Mutating an antibody against a bacterial lipoyl-binding domain-containing protein

The target, a bacterial lipoyl-binding domain-containing protein, had this sequence: MPDLKLAFTAEELGAEKGLLVKWEKELGDWVRKHEVIAICQTNGRKISLKAPVQGVLQKILVEANAYFDAGTVLGILRTVMGGT

The starting antibody Fv had these heavy and light chains: VH: QVQLLESGGKLVKPGGSLRLSCAASGFTFSDYAMIWIRQAPGKGLEWISYISANGRAPIYADSLMGRFTISRDNAKNSLYLQMNSLRTEDTAVYYCARKDRRRIGGGVLILILDHWGQGTLVTVSS VL: DIVMTQSPLSLPVTPGEPASISCRSSQSVQTSNGNNYLEWYLQKPGQSPQLLIYLASNRASGVPDRFSGSGSGTDFTLKISRVEAEDAGVYYCMQSLSLPFTFGGGTKVEIK

Here is the predicted structure of the unmutated complex.
């Protein structure tokens, strides 16, 4: 499946909720593996949403300045592994 | 003065190939994602392809079935559409359009097609 | 792909009367912040399309206030409070939530 859900687990977030502070990438942008896609905050600490693989940011589901629950899908990355 | 000017549309036979160009001026072309949209005579708008500012990983409407390729040359301020295996249903006016790259209040990401070319007509007929 | 369905296909209007155009999406175009990724474009006769409304309800620069957009989720409406001759053309909705972006089939507004 070429689409990858971007989310934090509760363990990654270290909390039940986070704040999406800003997106560093726009819809349609190419992202490299480990590149920061968005800056988030939890319990006053910065946490970055990073691309687990290279791809294109296909969908943004949580906008800047919004709180989100752990496990919430923040966006969709279309992967480019082997032309799919 | 942002300007987009399409060219290359002409009459071609089914099964043929054609390359469209879109010349950009009045803005920093390499900063903007670009889009091809077509309109069959007397019909609606169909979004056919998208290419990011850096030219990587273009996206196509599924209806194209891999027959078209979008590309860009940022040094020449030009956007291209290579069309292969043309069919009569590909007859349309082809527009290039610029995606506005600005964020609006609260960092909201939007697609705004803020400038469109005047279009170039492709006719696919026996 | 998200399918956009417009109605009516054709809308003859007497100058000075209101017009209302409907657009429906096959999936919600709304995000968690309540923003709706839905745009309206007008294509006047012989011209390229031009942006009227973005994010369902915001008028683009230079668009008269007789144009208004409303709706959320999957159901959207463009209203023209008093149609003028220059408003003739084909109106398209477009969803901008998900790539590839998709258009409605269009609504032709004709001035009688």
């Amino acid at each position: 499946m070429p689409d990858l859900k971007l989310a934090f687990t509760a363990e990654e977030l270290g909390a039940e909720k986070g704040l999406l502070v800003k997106w560093e990438k726009e819809l349609g942008d190419w992202v490299r593996k480990h590149e920061v896609i968005a800056i988030c905050q939890t319990n006053g600490r910065k946490i970055s949403l990073k691309a687990p693989v290279q791809g294109v940011l296909q969908k943004i589901l949580v906008e800047a300045n919004a709180y989100f629950d752990a496990g919430t899908v923040l966006g969709i990355l279309r992967t480019v592994m082997g032309g799919t | 003065q942002v300007q987009l000017l399409e060219s290359g549309g002409k009459l071609v036979k089914p099964g043929g190939s054609l390359r469209l160009s879109c010349a950009a001026s009045g803005f920093t072309f390499s900063d903007y994602a670009m889009i091809w949209i077509r309109q069959a005579p007397g019909k609606g708008l169909e979004w056919i392809s998208y290419i990011s500012a850096n030219g990587r990983a273009p996206i196509y409407a599924d209806s194209l079935m891999g027959r078209f390729t979008i590309s860009r040359d940022n040094a020449k301020n030009s956007l291209y559409l290579q069309m292969n295996s043309l069919r009569t249903e590909d007859t349309a006016v082809y527009y290039c359009a610029r995606k506005d790259r600005r964020r609006i209040g609260g960092g909201v990401l939007i697609l705004i097609l803020d400038h469109w070319g005047q279009g170039t007509l492709v006719t696919v007929s026996s | 792909d998200i399918v956009m369905t417009q109605s009516p296909l054709s809308l003859p209007v007497t100058p000075g009367e209101p017009a209302s155009i409907s657009c429906r999406s096959s999936q919600s175009v709304q995000t968690s912040n309540g923003n709706n990724y839905l745009e309206w474009y007008l294509q006047k006769p012989g011209q390229s399309p031009q942006l009227l409304i973005y994010l369902a309800s915001n008028r683009a620069s230079g668009v008269p206030d007789r144009f208004s957009g409303s709706g959320s989720g999957t159901d959207f409406t463009l209203k023209i409070s008093r149609v003028e001759a220059e408003d003739a053309g084909v109106y398209y909705c477009m969803q901008s939530l998900s790539l590839p972006f998709t258009f409605g089939g269009g609504t032709k507004v004709e001035i009688k």

The site spanned two stretches of target strand and loop, Glu26 to Trp30 and Val56 to Phe68. The heavy chain mainly met the first and the light chain the second, where light Thr31, Asn35 and Tyr37 hydrogen-bonded to Glu63. Numbering ran sequentially along each chain, and residues not labelled heavy or light were the target's.

All structures and effects on binding were computed, not measured. Each round tested a mutation against the incumbent, the best design up to then.

1. Light Ser32→Gly was a predicted loss. In CDR-L1, serine had made a backbone-to-backbone hydrogen bond with Leu61. The variant could not be placed reliably on the target, so its contacts were uncertain, but glycine's flexibility may have loosened the loop. The starting design remained the incumbent.

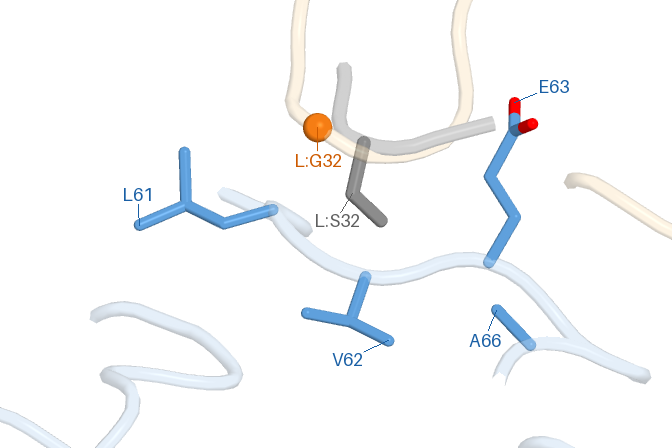
Light Ser32→Gly, laid onto the earlier pose near Leu61 and Glu63, with the old side chain gray, the new orange and target residues blue. Only one of the repeated predictions is pictured each time, with dashes for its possible hydrogen bonds; the text goes by what most predictions agree on, which may be fewer bonds.

2. Heavy Ile112→Ala was expected to enhance affinity greatly and was kept. Neither side chain held a steady target contact from this CDR-H3 position. Elsewhere, light Ser32 gained a hydrogen bond to the Leu61 backbone, and light Asn33 switched its backbone partner from Ala64 to Glu63. The contacts hardly explained so large an effect, though removing bulk may have let the loops settle differently.

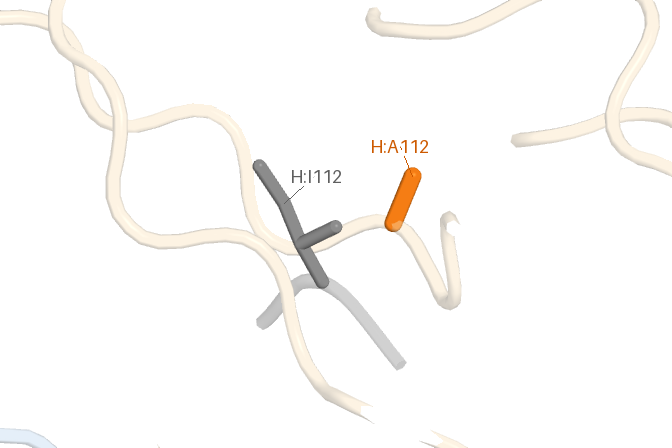
Heavy Ile112→Ala, with no target residue near enough to draw.

3. With light Leu97→Phe, predicted affinity fell sharply, and the incumbent stood. The CDR-L3 leucine had rested against Lys59. Phenylalanine reached Leu61 as well, but light Thr31 lost its own contact there, suggesting that the ring crowded out a neighbour.

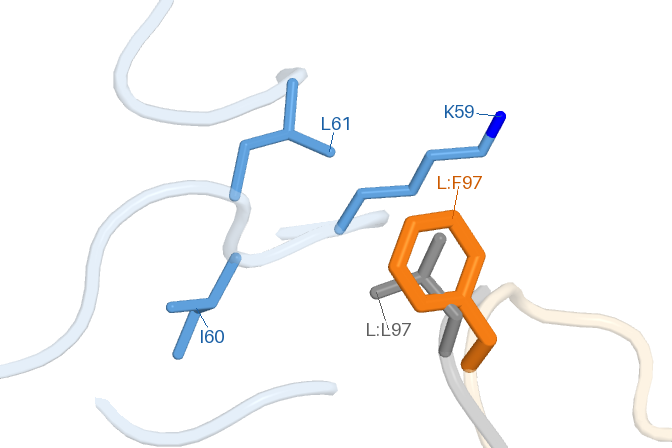
Light Leu97→Phe beside Lys59, Ile60 and Leu61.

4. Heavy Ser52→Tyr made the antibody much less likely to bind, by the model, and was dropped. Serine in CDR-H2 had only grazed Gly28 and Asp29, whereas tyrosine pressed against both. More contact did not help, perhaps because the ring fitted poorly or shielded the aspartate from water without compensating its charge.

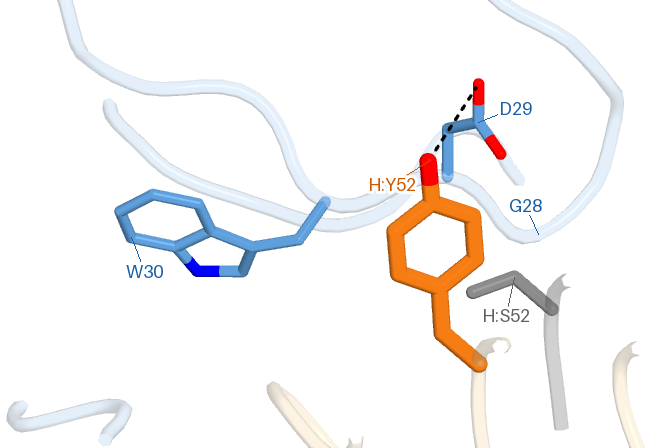
Heavy Ser52→Tyr near Gly28, Asp29 and Trp30.

5. Heavy Leu111→Arg was predicted to be advantageous and joined the incumbent. Leucine in CDR-H3 had scarcely reached Leu27, while the longer arginine lay against it. Light Asn33 also regained its bond to the Ala64 backbone. A positive charge plausibly suited this acidic surface, although the arginine formed no salt bridge.

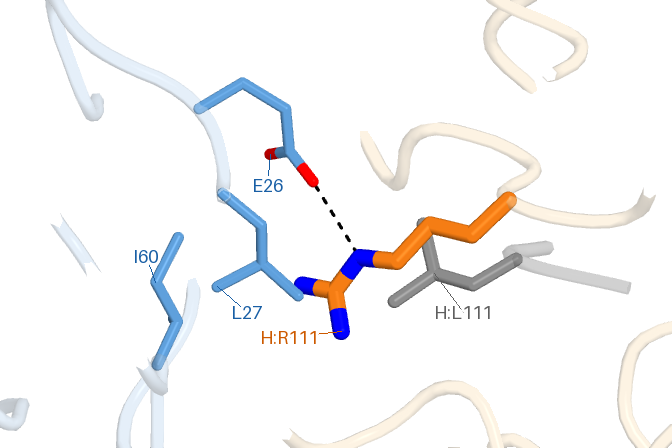
Heavy Leu111→Arg with Glu26, Leu27 and Ile60.

6. Heavy Ala33→Lys brought a predicted gain and was carried forward. Alanine in CDR-H1 had made no lasting contact. Lysine stretched along Gly28 and Asp29 and formed salt bridges with Glu26 and Asp29, while heavy Arg103 gained one with Glu26. The likely benefit was a long, positive side chain that could reach both acids.

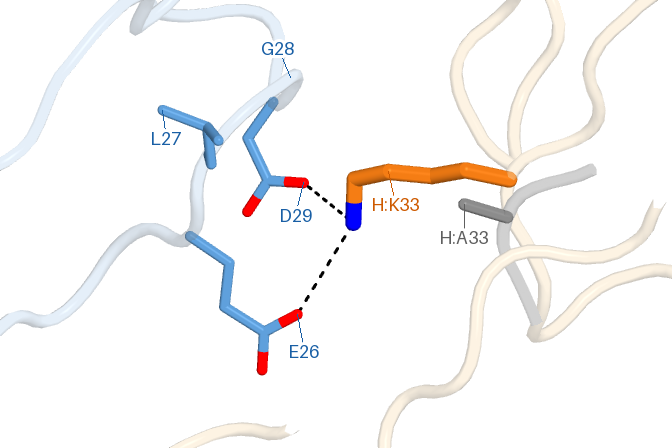
Heavy Ala33→Lys near Glu26, Gly28 and Asp29.

7. Heavy Ala57→Ser left predicted affinity about level, so alanine stayed. It had touched Trp30 and Val56 from CDR-H2. Serine still met Trp30 and hydrogen-bonded to its backbone, but let go of Val56, and heavy Arg56 slipped off Trp30. The polar gain and nonpolar losses may have cancelled.

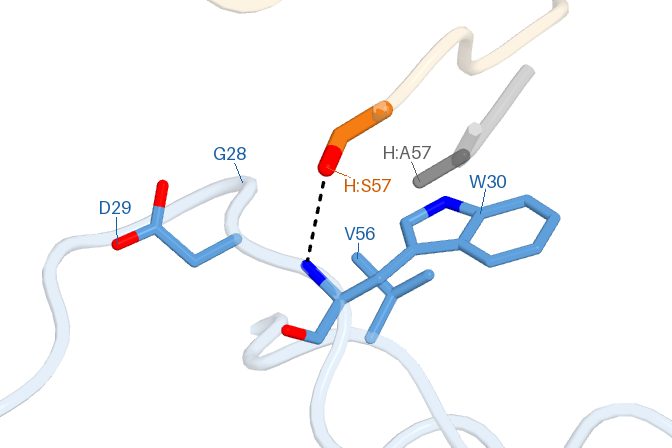
Heavy Ala57→Ser beside Trp30 and Val56.

8. Light Leu99→Val was expected to reduce affinity and was not adopted. Leucine in CDR-L3 had nestled against Leu27 and Gln58, with backbone hydrogen bonds to the latter. Valine preserved those bonds and the Leu27 contact but lost the packing against Gln58, probably for lack of reach. Heavy Arg56 also parted from Trp30.

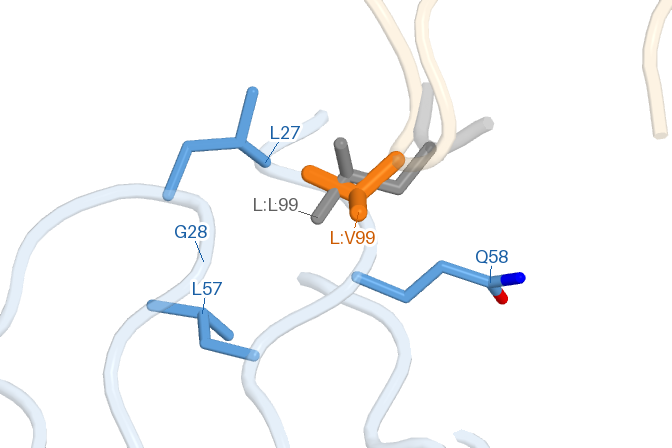
Light Leu99→Val near Leu27 and Gln58.

9. Light Ser98→Ala was predicted to be tolerated, without displacing the incumbent. Both residues leaned on Lys59 from CDR-L3, so the hydroxyl seemed dispensable. Across the interface, heavy Lys33 exchanged its Gly28 contact for a hydrogen bond to the Leu27 backbone.

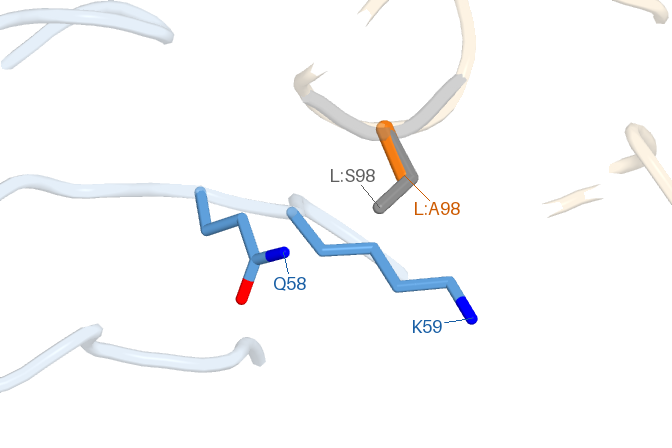
Light Ser98→Ala next to Gln58 and Lys59.

10. Heavy Arg111→Leu, a reversion, lowered predicted affinity, and arginine was retained. This time leucine lay against Leu27 just as arginine did, while heavy Arg56 lost Trp30. Touching Leu27 was therefore unlikely to be the whole of arginine's advantage, which may have come from its charge or length.

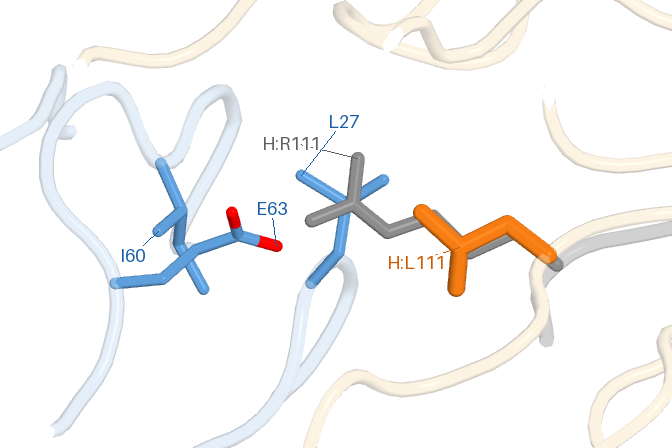
Heavy Arg111→Leu with Leu27, Ile60 and Glu63.

11. Light Leu97→Pro was predicted to be severely damaging and was discarded. Where leucine had sat against Lys59, proline merely brushed Leu27, Lys59 and Ile60. Light Thr31 lost Leu61, and light Asn33 lost both bonds to the target backbone, although light Ser32 gained one at Glu63. Like phenylalanine, proline disturbed CDR-L1, suggesting that leucine's shape helped support that loop.

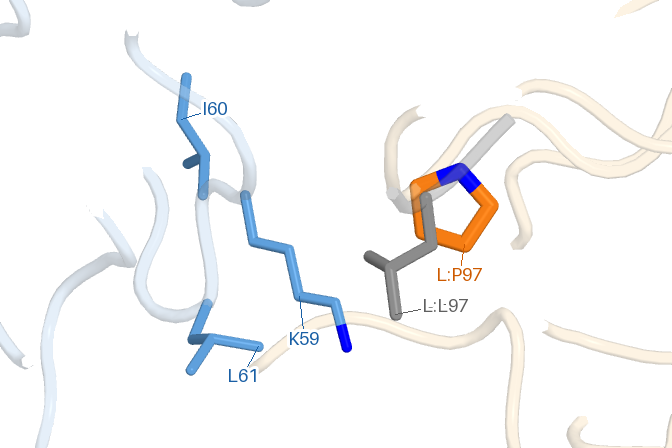
Light Leu97→Pro near Lys59, Ile60 and Leu61.

12. Light Phe101→Pro made little difference to predicted affinity, and the incumbent was unchanged. The CDR-L3 ring had touched Leu27, whereas proline had no stable target contact, and heavy Arg56 again left Trp30. Perhaps the ring was expendable because light Leu99 and heavy Arg111 still covered Leu27.

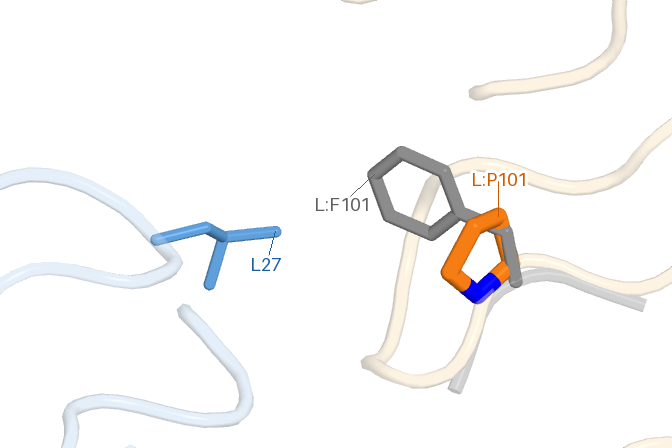
Light Phe101→Pro and the target's Leu27.

13. Light Asn33→Trp produced a large predicted loss and was rejected. Asparagine in CDR-L1 had sat against Glu63 and hydrogen-bonded to the backbone of Glu63 and Ala64. Tryptophan spread over Glu63, Asn65 and Ala66 but kept only the Ala64 bond, and light Tyr37 lost its packing against Glu63. Its bulk apparently upset a closely fitted polar network.

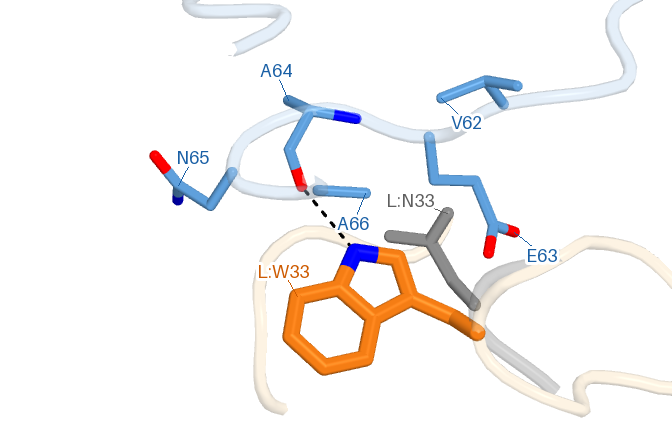
Light Asn33→Trp along Glu63, Ala64, Asn65 and Ala66.

14. Heavy Tyr50→Lys left the design about as likely to bind, by the model, so tyrosine remained. Both hydrogen-bonded from CDR-H2 to the Leu27 backbone, but only tyrosine covered Gly28. Heavy Pro58 gained a backbone bond to Trp30, and heavy Asp62 a salt bridge with Arg78. These may have offset the losses, which included heavy Lys33 against Gly28, heavy Arg56 against Trp30 and a bond from light Leu99 to Gln58.

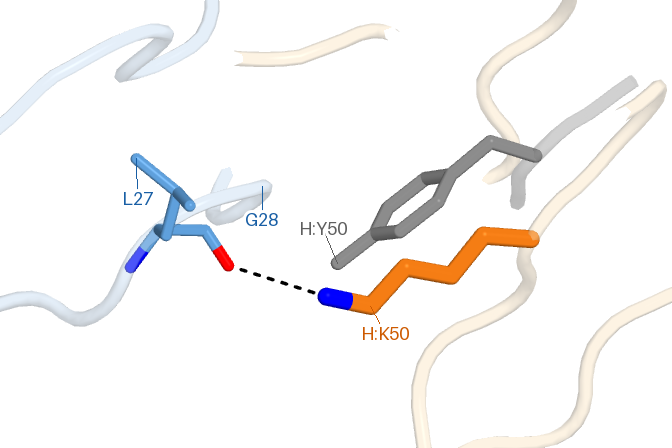
Heavy Tyr50→Lys beside Leu27 and Gly28.

15. Light Ser98→Arg sent predicted affinity steeply down and was set aside. Like serine, arginine touched Lys59. It added a salt bridge with Asp3 but brought its charge close to Lys59 and Arg78, and repulsion probably outweighed the new pairing. Heavy Arg103 also lost its bridge to Glu26, and light Phe101 its contact with Leu27.

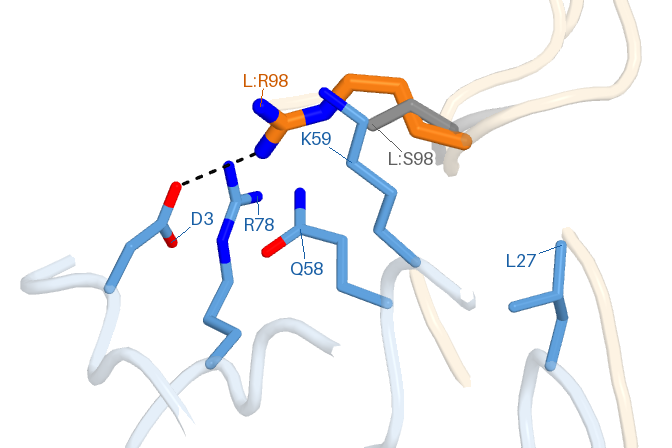
Light Ser98→Arg among Asp3, Lys59 and Arg78.

16. With light Ser32→Leu, predicted affinity rose, and the variant became the incumbent. Leucine preserved serine's backbone-to-backbone bond with Leu61 and added contact with Val62. Taken with the glycine result, this suggested that a side chain helped here, particularly one able to cover nearby nonpolar surface.

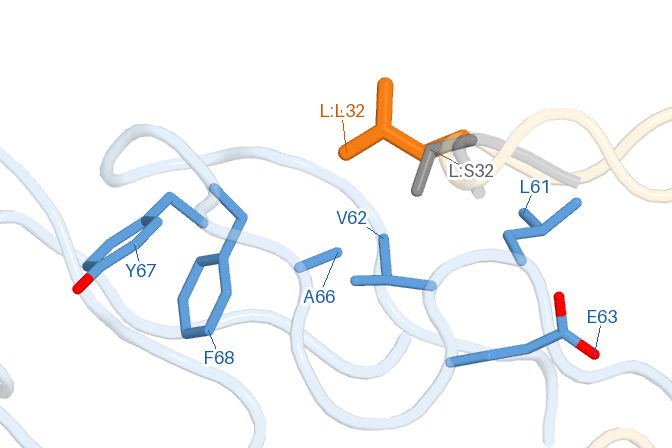
Light Ser32→Leu near Leu61, Val62 and Phe68.

The best design overall combined heavy Ala33→Lys + heavy Leu111→Arg + heavy Ile112→Ala + light Ser32→Leu. It had a confidently modelled interface and was predicted to bind far better than the start.

Its sequences were: VH: QVQLLESGGKLVKPGGSLRLSCAASGFTFSDYKMIWIRQAPGKGLEWISYISANGRAPIYADSLMGRFTISRDNAKNSLYLQMNSLRTEDTAVYYCARKDRRRIGGGVLIRALDHWGQGTLVTVSS VL: DIVMTQSPLSLPVTPGEPASISCRSSQSVQTLNGNNYLEWYLQKPGQSPQLLIYLASNRASGVPDRFSGSGSGTDFTLKISRVEAEDAGVYYCMQSLSLPFTFGGGTKVEIK

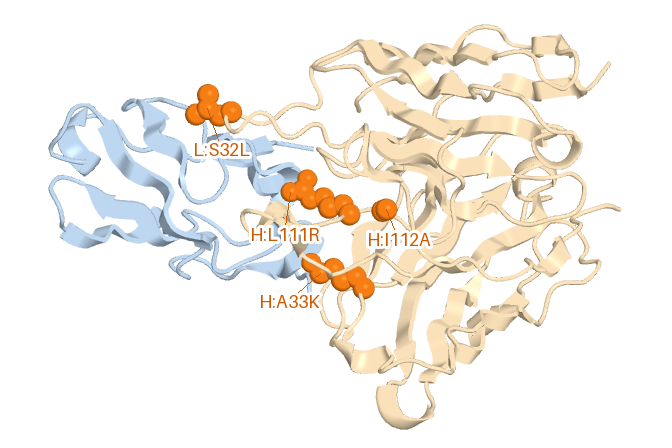
The whole final complex, with the target pale blue, the antibody pale orange and side chains that differ from the start as orange spheres.

On the heavy chain, the predictions favored positive side chains facing the acidic stretch: Lys33 paired with the target's Glu26 and Asp29, and Arg111 beside its Leu27. They also preferred small residues, alanine over isoleucine at heavy 112 and serine over tyrosine at heavy 52.

On the light chain, they favored keeping the polar network of Thr31, Asn33, Asn35 and Tyr37 around the target's Glu63, although only light 33 was varied among these. Leucine was preferred at light 32 against Val62, at light 97 against Lys59, and at light 99 against Leu27. Light 98 suited a small, uncharged residue, while heavy 50, heavy 57 and light 101 each tolerated the substitution tried.

The predictions argued against large rings at heavy 52, light 33 and light 97, glycine at light 32, proline at light 97 and the shorter valine at light 99. Positive charge was favored near the target's Glu26 and Asp29, but was best kept away from its Lys59 and Arg78.